The antibody Fv covered a mixed surface on its target, a nuclease: a stretch of helix, loops rich in aromatic side chains, and an acidic residue on a neighbouring strand. All structures and changes in binding described here were computed, and none was confirmed by measurement.

Target sequence: MTAPVVAPAFTYRAQVVRWVDGDTVDLRVDLGFYASSEQRCRLLFVDTPERGQPGQHEATAFSTGYAPPGTPVVIRSEKGADKYGRFLVELMSPTADRTVNVALIEAGLAKPYFGGKKES

Starting Fv: VH: EVKLVESGGGLVQPGGSLRLACATSGFTFSDYGMSWVRQPPGKALEWLGFISNDEDEPTTEYSASVKGRFTISRDNSQSSLYLQMNTLRAEDSATYYCARDKEGDDGYLEYWGQGTLVTVSA VL: DIVMTQSPSSLAVSAGEKVTMNCKSSQSLLFERYGLNHLAWYQQKPGQSPKLLIYWARFRDSGVPDRFTGSGSGTDFALTISSVQAEDLAVYYCKQVKTLSTFGGGTKLEIK

The two are predicted to dock like this:
Amino acid sequence: MTAPVVAPAFTYRAQVVRWVDGDTVDLRVDLGFYASSEQRCRLLFVDTPERGQPGQHEATAFSTGYAPPGTPVVIRSEKGADKYGRFLVELMSPTADRTVNVALIEAGLAKPYFGGKKES
Amino acid sequence: EVKLVESGGGLVQPGGSLRLACATSGFTFSDYGMSWVRQPPGKALEWLGFISNDEDEPTTEYSASVKGRFTISRDNSQSSLYLQMNTLRAEDSATYYCARDKEGDDGYLEYWGQGTLVTVSA
Amino acid sequence: DIVMTQSPSSLAVSAGEKVTMNCKSSQSLLFERYGLNHLAWYQQKPGQSPKLLIYWARFRDSGVPDRFTGSGSGTDFALTISSVQAEDLAVYYCKQVKTLSTFGGGTKLEIK
């Protein structure tokens, strides 16, 4: 019997710096080892209205209310950045029962977006 | 304007082969998964298979009814999708549609061509 | 393979009436993590190519009128047209996209 290799986990503690819009957030990410990094992150699997479109302000207000600036959160990211240099994340507030990603869809403020290759 | 146009349909004998093409325009072809769907006259739609948008190594999947006989391919430089049909049978007689996914490889077929008719008869 | 069963096979209603047609899958289509279902609805008018109406079981595609509503979860799904119009004469298909893809047999809607 061989010991299992523990799969890498891309789960980090972070603090919300600001919401850029409903699905884009600036985070101060704790990388461990006394290191942190400020990163512009995109919420994985959701698409909120773009600037100038109906619902844009409502989606941004919802995300801000979910995790205001200064809120400590936990994020899970895919390995590397997207083609635009943004890290793709699921974001969980310690007081919530679901990620902001799911909450936006449930509130009718975002459409599902699973673009790219299907996960089976 | 997104446009898909199938061609290559016609009359073919059982056991024969036929190659269908789907010419596309109005979008970045390489960003989207593509499917082939057929419909025998007066019958339901049947999904045949898809090809992914992966530029390095596109993946294909097929329905059991055509696996091993049909091959889907794409040429991103010509914005074209193809269906190679071999060992044709009477039950392959149908209108054949190409269709594009809504977002990437999501399987929600948002745009369809007009279809091309294939008739397999002795 | 996931089998998709639609009912009824056909129905006829008067313009302005509400109709509901059903789609059942042999396996759950639920993506539990997001509470979303791997299901689409398509409309095919006579002599035309199919048109996507509903994706993820409940979201309308661009340009689809509000009278079309998708609902259901797991194995049981419905398409509702709140006030049928003459141009809704079509065959309606559900399609699962969880494992490969499978269309249902269709529901033909006629307007009296």
């Amino acid at each position: 019997m061989t010991a299992p290799v523990v799969a890498p986990a891309f789960t980090y503690r972070a603090q919300v710096v600001r919401w850029v819009d409903g699905d884009t957030v600036d985070l101060r990410v704790d990388l461990g080892f006394y290191a942190s990094s400020e990163q512009r992150c995109r919420l994985l699997f959701v698409d909120t209205p773009e600037r100038g479109q109906p619902g844009q302000h409502e989606a941004t207000a919802f995300s801000t209310g979910y995790a205001p600036p200064g809120t400590p959160v936990v994020i899970r990211s895919e390995k590397g950045a997207d083609k635009y240099g943004r890290f793709l994340v699921e974001l969980m507030s310690p007081t919530a029962d679901r990620t902001v990603n799911v909450a936006l869809i449930e509130a009718g403020l975002a459409k599902p977006y699973f673009g790219g290759k299907k996960e089976s | 304007e997104v446009k898909l146009v199938e061609s290559g349909g016609g009359l073919v004998q059982p056991g024969g082969s036929l190659r269908l093409a789907c010419a596309t325009s109005g979008f970045t072809f390489s960003d989207y998964g593509m499917s082939w769907v057929r419909q025998p006259p007066g019958k339901a739609l049947e999904w045949l298979g898809f090809i992914s948008n992966d530029e390095d190594e596109p993946t294909t999947e097929y329905s059991a009814s055509v696996k091993g006989r049909f091959t889907i391919s794409r040429d991103n430089s010509q914005s074209s999708l193809y269906l190679q049909m071999n060992t044709l049978r009477a039950e392959d007689s149908a209108t054949y549609y190409c269709a594009r996914d809504k977002e990437g490889d999501d399987g929600y077929l948002e745009y369809w061509g007009q279809g091309t008719l294939v008739t397999v008869s002795a | 393979d996931i089998v998709m069963t639609q009912s009824p096979s056909s129905l006829a209603v008067s313009a302005g009436e509400k109709v509901t047609m059903n789609c059942k899958s042999s396996q759950s289509l639920l993506f539990e993590r997001y509470g979303l279902n791997h299901l689409a609805w398509y409309q095919q008018k006579p002599g035309q190519s199919p048109k996507l109406l509903i994706y993820w079981a409940r979201f309308r595609d661009s340009g689809v009128p509000d009278r079309f509503t998708g609902s259901g979860s797991g194995t049981d799904f419905a398409l509702t047209i709140s006030s049928v119009q003459a141009e809704d004469l079509a065959v309606y298909y559900c399609k699962q996209v969880k494992t490969l893809s499978t269309f249902g047999g269709g529901t033909k809607l006629e307007i009296k």

Residues are numbered sequentially along each chain, without an antibody numbering scheme. H: and L: mark the binder's heavy and light chains, and unprefixed residues belong to the target. Each design was made from, and compared with, the best one so far, termed the reference. Initially this was the starting Fv.

Once L:Y34D/L:V97I was introduced, the binder was predicted to grip far more loosely than the reference. In CDR-L1, L:Tyr34 had rested against Phe45, Asn101, Val102, Ile105 and Phe114 while hydrogen bonding to Glu90, whereas L:Val97 in CDR-L3 had no lasting contact. The variant could not be placed reliably, plausibly because aspartate removed the ring and brought negative charge towards Glu90.

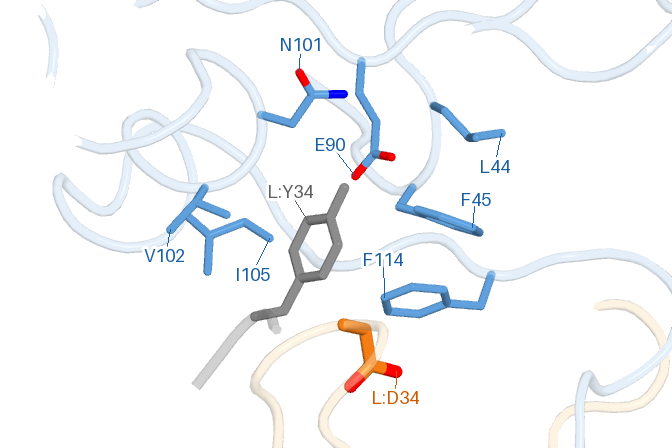
L:Y34D near Phe45, Glu90 and Phe114, laid onto the reference pose, with the old side chain gray, the new one orange and target residues blue. Each close-up shows one of several predicted models, with close polar atoms joined by dashes; the discussion ignores those that don't recur across predictions.

The H:E103M/L:Y34I variant was predicted to bind far worse, and its position on the target was uncertain. H:Glu103 in CDR-H3 had lain against Tyr113. Isoleucine kept light-chain position 34 hydrophobic but offered neither a flat ring nor a hydroxyl for Glu90, suggesting that hydrophobicity alone might not suffice, although the methionine could also have contributed.

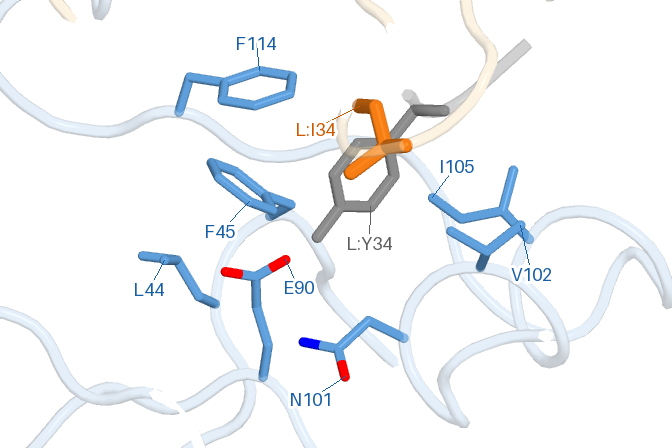
L:Y34I among Phe45, Glu90, Val102 and Phe114.

Predicted binding after H:D106R/L:W56L was reduced, and no dependable pose emerged. H:Asp106 had only grazed Lys118, while L:Trp56 in CDR-L2 had covered Pro112 and Phe114. Leucine offers those rings much less surface than tryptophan does, and arginine may have been unwelcome beside a lysine.

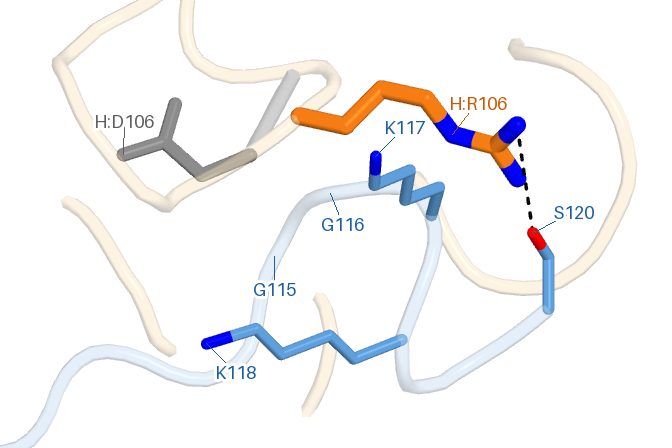
H:D106R beside Gly116, Lys117 and Lys118.

With L:R58F/L:F59L, the binder was expected to grip far worse. In CDR-L2, L:Arg58 had brushed Ile105 and L:Phe59 had leaned on Pro112. Aromatic faces stack well against proline, so the leucine may have cost a useful contact, but the variant's placement was too uncertain to show this.

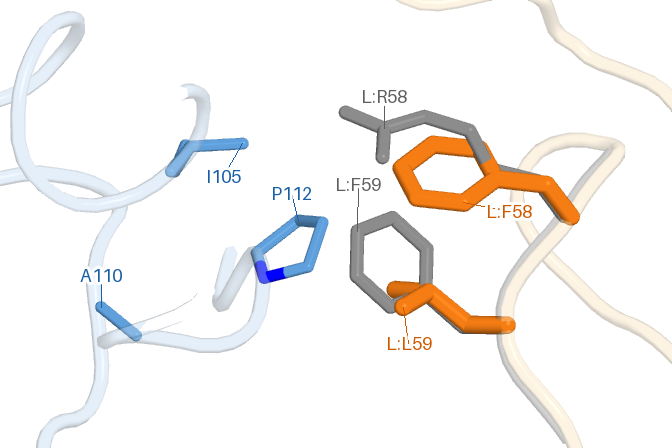
L:R58F/L:F59L near Ile105, Ala110 and Pro112, laid onto the reference pose.

The L:R33L/L:L100I variant was predicted to bind about equally well and was not retained. L:Arg33 had formed a salt bridge with Glu90 while lying close to the like-charged Arg76, whereas leucine merely skimmed Val102. Losing an attraction and a repulsion together may have evened out. Neither residue at position 100 of the light chain engaged the target steadily, and H:Glu103 lost its packing against Tyr113.

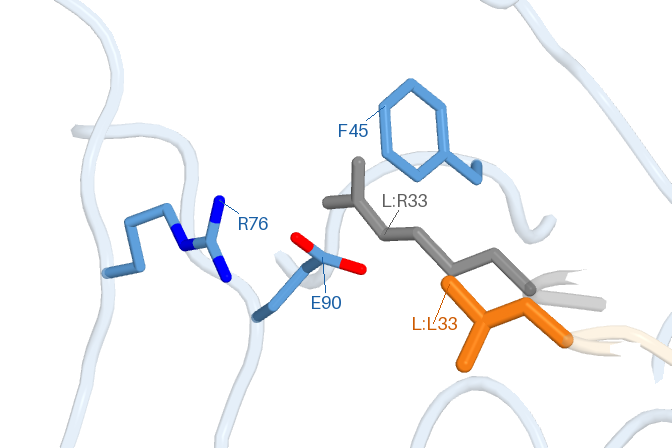
L:R33L near Phe45, Arg76 and Glu90.

Once H:E103R/H:D105L was made, the modelled grip was looser than that of the reference, with no well-defined pose. H:Glu103 had met Tyr113, and H:Asp105 had met Gly116. Removing both acids and adding a base made CDR-H3 more positive, perhaps a poor match for a target loop carrying Lys117 and Lys118.

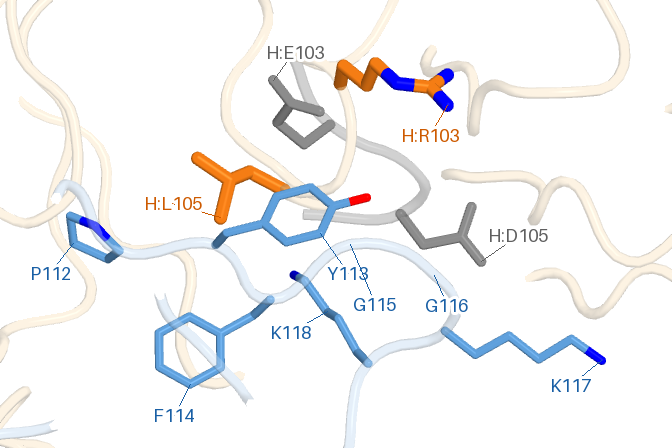
H:E103R/H:D105L along the target segment from Pro112 to Lys118, laid onto the reference pose.

The L:L36W/L:W56K variant bound far worse in the prediction and could not be positioned with confidence. L:Leu36 had fitted against Ile105, Pro112 and Phe114, sharing the latter pair with L:Trp56. Tryptophan may have crowded the leucine's space, while lysine replaced a broad ring with a charge on a nonpolar patch.

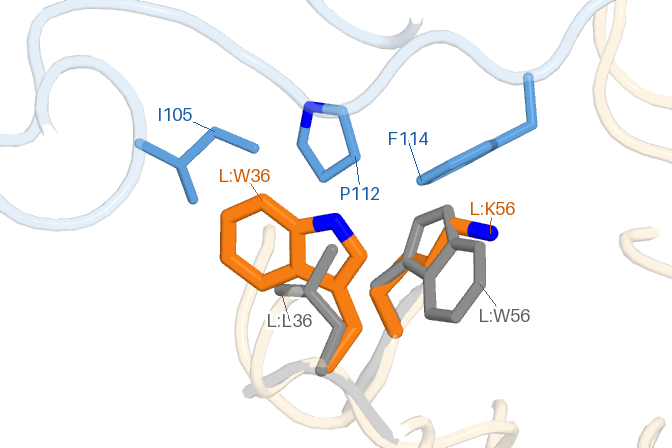
L:L36W/L:W56K against Ile105, Pro112 and Phe114, laid onto the reference pose.

Computed binding after L:R33W/L:F59I was greatly reduced, again without a trustworthy pose. The salt bridge from L:Arg33 to Glu90 was no longer possible, but its loss had been tolerated with leucine. Likelier causes were the bulk of tryptophan or the removal of the L:Phe59 ring from Pro112.

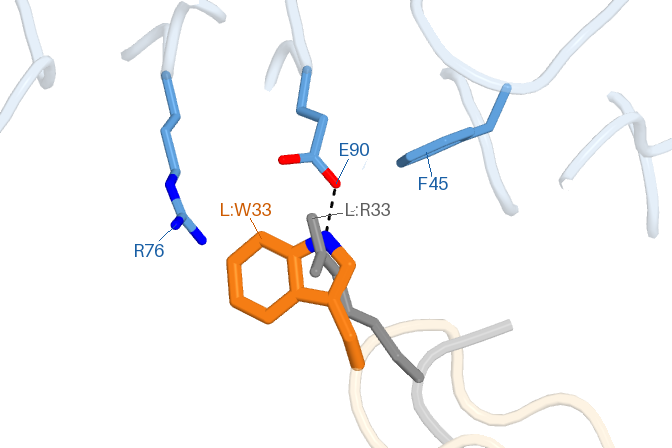
L:R33W near Phe45, Arg76 and Glu90.

With H:D106P/L:G35P, the binder was predicted to grip better, and this design became the reference. L:Gly35 had made no steady contact, but L:Pro35 settled against the helix at Val102 and Glu106. H:Pro106 gave up the aspartate's faint contact with Lys118, and packing was also lost between H:Glu103 and Tyr113 and between L:Tyr34 and Phe114. The added helix contact and stiffer loops could both have helped, though the mutations were not separated.

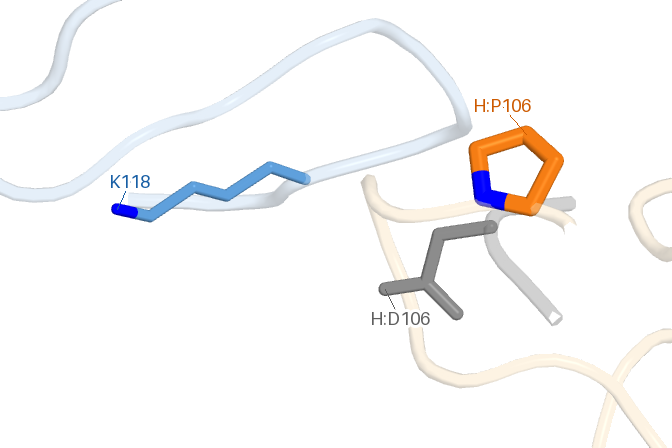
H:D106P near Lys118.

The L:Y34R/L:R58V variant was expected to bind far worse, and its pose was unresolved. In the new reference, L:Tyr34 still met Phe45, Asn101 and Val102 and bonded to Glu90, while L:Arg58 donated a hydrogen bond to the Ile105 backbone. Valine's side chain cannot make that bond. Arginine at position 34 might pair with Glu90, but would probably reproduce the ring's packing poorly.

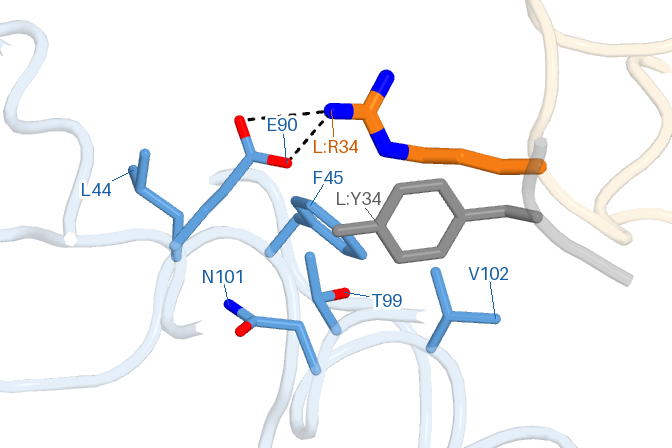
L:Y34R among Phe45, Glu90, Asn101 and Val102.

Once H:E103Y/L:R33Y was in place, the predicted grip was far looser than that of the reference. H:Glu103 and L:Arg33 had been only lightly in touch with Tyr113 and Val102, respectively, and the variant had no reliable placement. Such marginal contacts did not explain the loss, although the new rings may have been hard to accommodate.

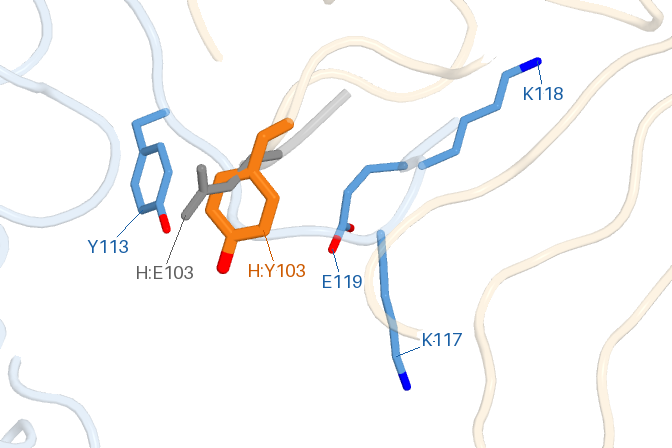
H:E103Y near Tyr113, Lys117, Lys118 and Glu119.

The H:D105N/L:R33E variant was predicted to bind better and was adopted as the reference. H:Asp105 had skirted the loop from Pro112 to Gly115, whereas H:Asn105 hydrogen bonded to the Pro112 backbone, as an amide donor can and a carboxylate cannot. The framework residue L:Tyr55 also came to rest on Pro112. L:Glu33 exchanged a slight contact with Val102 for proximity to the like-charged Glu90, making asparagine the more plausible, though unproven, source of the gain.

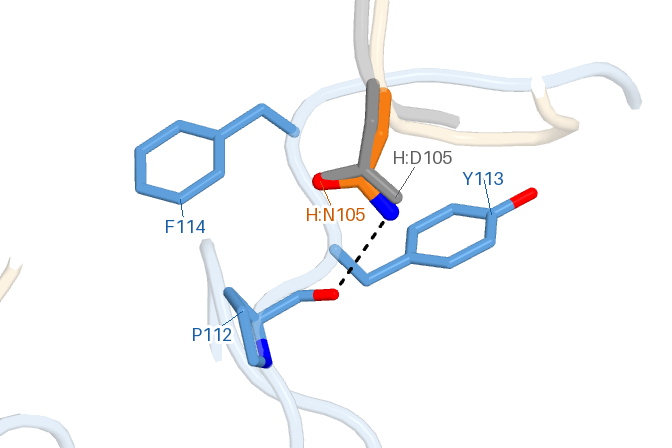
H:D105N beside Pro112, Tyr113 and Phe114.

Modelled binding after H:N105I/L:Y34S was much reduced, and the complex was poorly defined. Isoleucine lacked the amide that had bonded to the Pro112 backbone. Serine kept a hydroxyl, but was presumably too short to reach Glu90 or fill the space by Phe45, Asn101 and Val102.

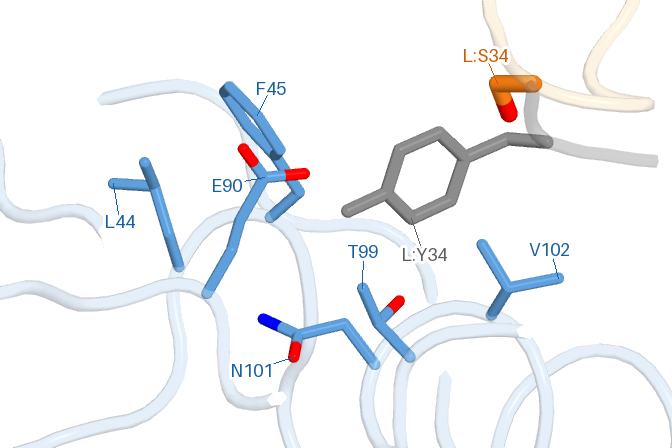
L:Y34S among Phe45, Glu90, Asn101 and Val102, laid onto the reference pose.

With L:Y34D/L:P35Y, the computed grip was far worse. L:Asp34 lay against Phe114, away from the tyrosine's former partners, and L:Tyr35 met Val102 where proline had met Ile105 and Glu106. The H:Asn105 hydrogen bond disappeared, as did the contacts of L:Phe31 with Phe114 and L:Tyr55 with Pro112. Altering these adjacent CDR-L1 residues thus appeared to shift the wider interface.

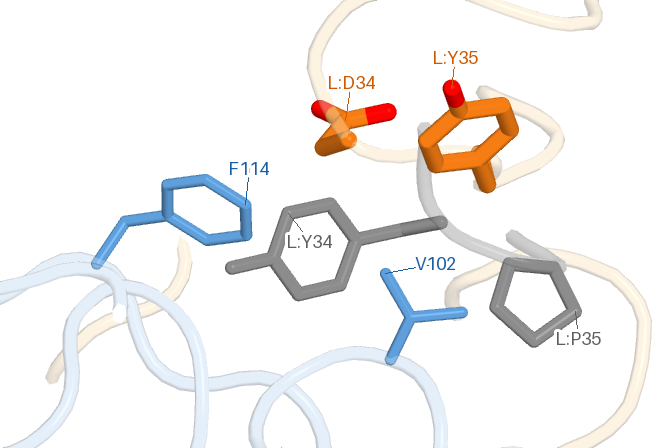
L:Y34D/L:P35Y near Val102 and Phe114, with the reference binder laid onto the new pose.

The L:R58T/L:T99N variant was predicted to bind better and became the reference. L:Arg58 had by then been only grazing Ile105, and threonine made no steady contact. Neither did the old or new residue at position 99 in CDR-L3. The contacts therefore left this gain unexplained.

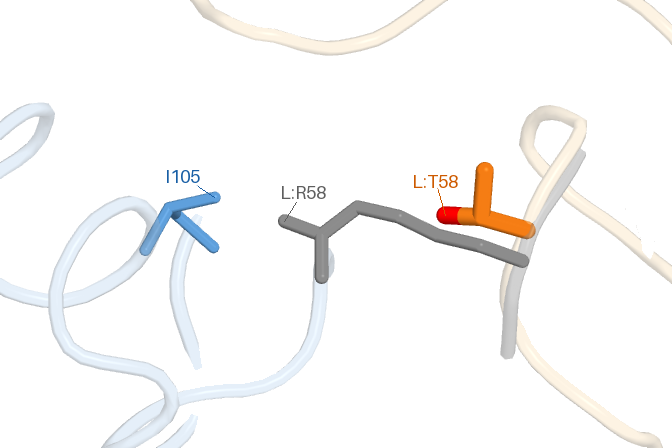
L:R58T near Ile105.

That design was the best overall, carrying H:D105N/H:D106P and L:R33E/L:G35P/L:R58T/L:T99N. It was predicted to bind far better than the starting Fv, with moderate confidence in the modelled interface.

Final Fv: VH: EVKLVESGGGLVQPGGSLRLACATSGFTFSDYGMSWVRQPPGKALEWLGFISNDEDEPTTEYSASVKGRFTISRDNSQSSLYLQMNTLRAEDSATYYCARDKEGNPGYLEYWGQGTLVTVSA VL: DIVMTQSPSSLAVSAGEKVTMNCKSSQSLLFEEYPLNHLAWYQQKPGQSPKLLIYWATFRDSGVPDRFTGSGSGTDFALTISSVQAEDLAVYYCKQVKNLSTFGGGTKLEIK

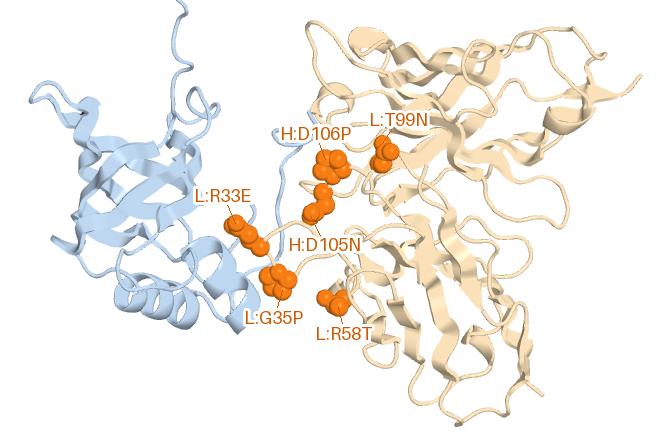
The final complex, with the target pale blue, the binder pale orange and side chains that differ from the start shown as orange spheres.

Because mutations always came in pairs, the preferences of single positions remained inferences. The predictions favored tyrosine at L:34, with its ring against Phe45, Asn101 and Val102 and its hydroxyl bonded to Glu90; every design that replaced it fared far worse. They also favored a nonpolar cover for Pro112 and Phe114, supplied by L:Leu36 and the aromatic L:Phe31, L:Tyr55, L:Trp56 and L:Phe59, together with a compact proline at L:35 against Ile105 and Glu106 of the helix.

From CDR-H3, the target appeared to want polar partners. In the final model, H:Asn105 bonded to the Pro112 backbone, H:Glu103 bonded to and lay against Tyr113, and the backbone of H:Gly104 paired with that of Phe114 and Gly115. A salt bridge from L:33 to Glu90 seemed dispensable. The predictions argued against removing the rings at L:34, L:56 or L:59, placing bulky aromatics at L:33 or L:36, putting aliphatic side chains at H:105, and adding positive charge to CDR-H3.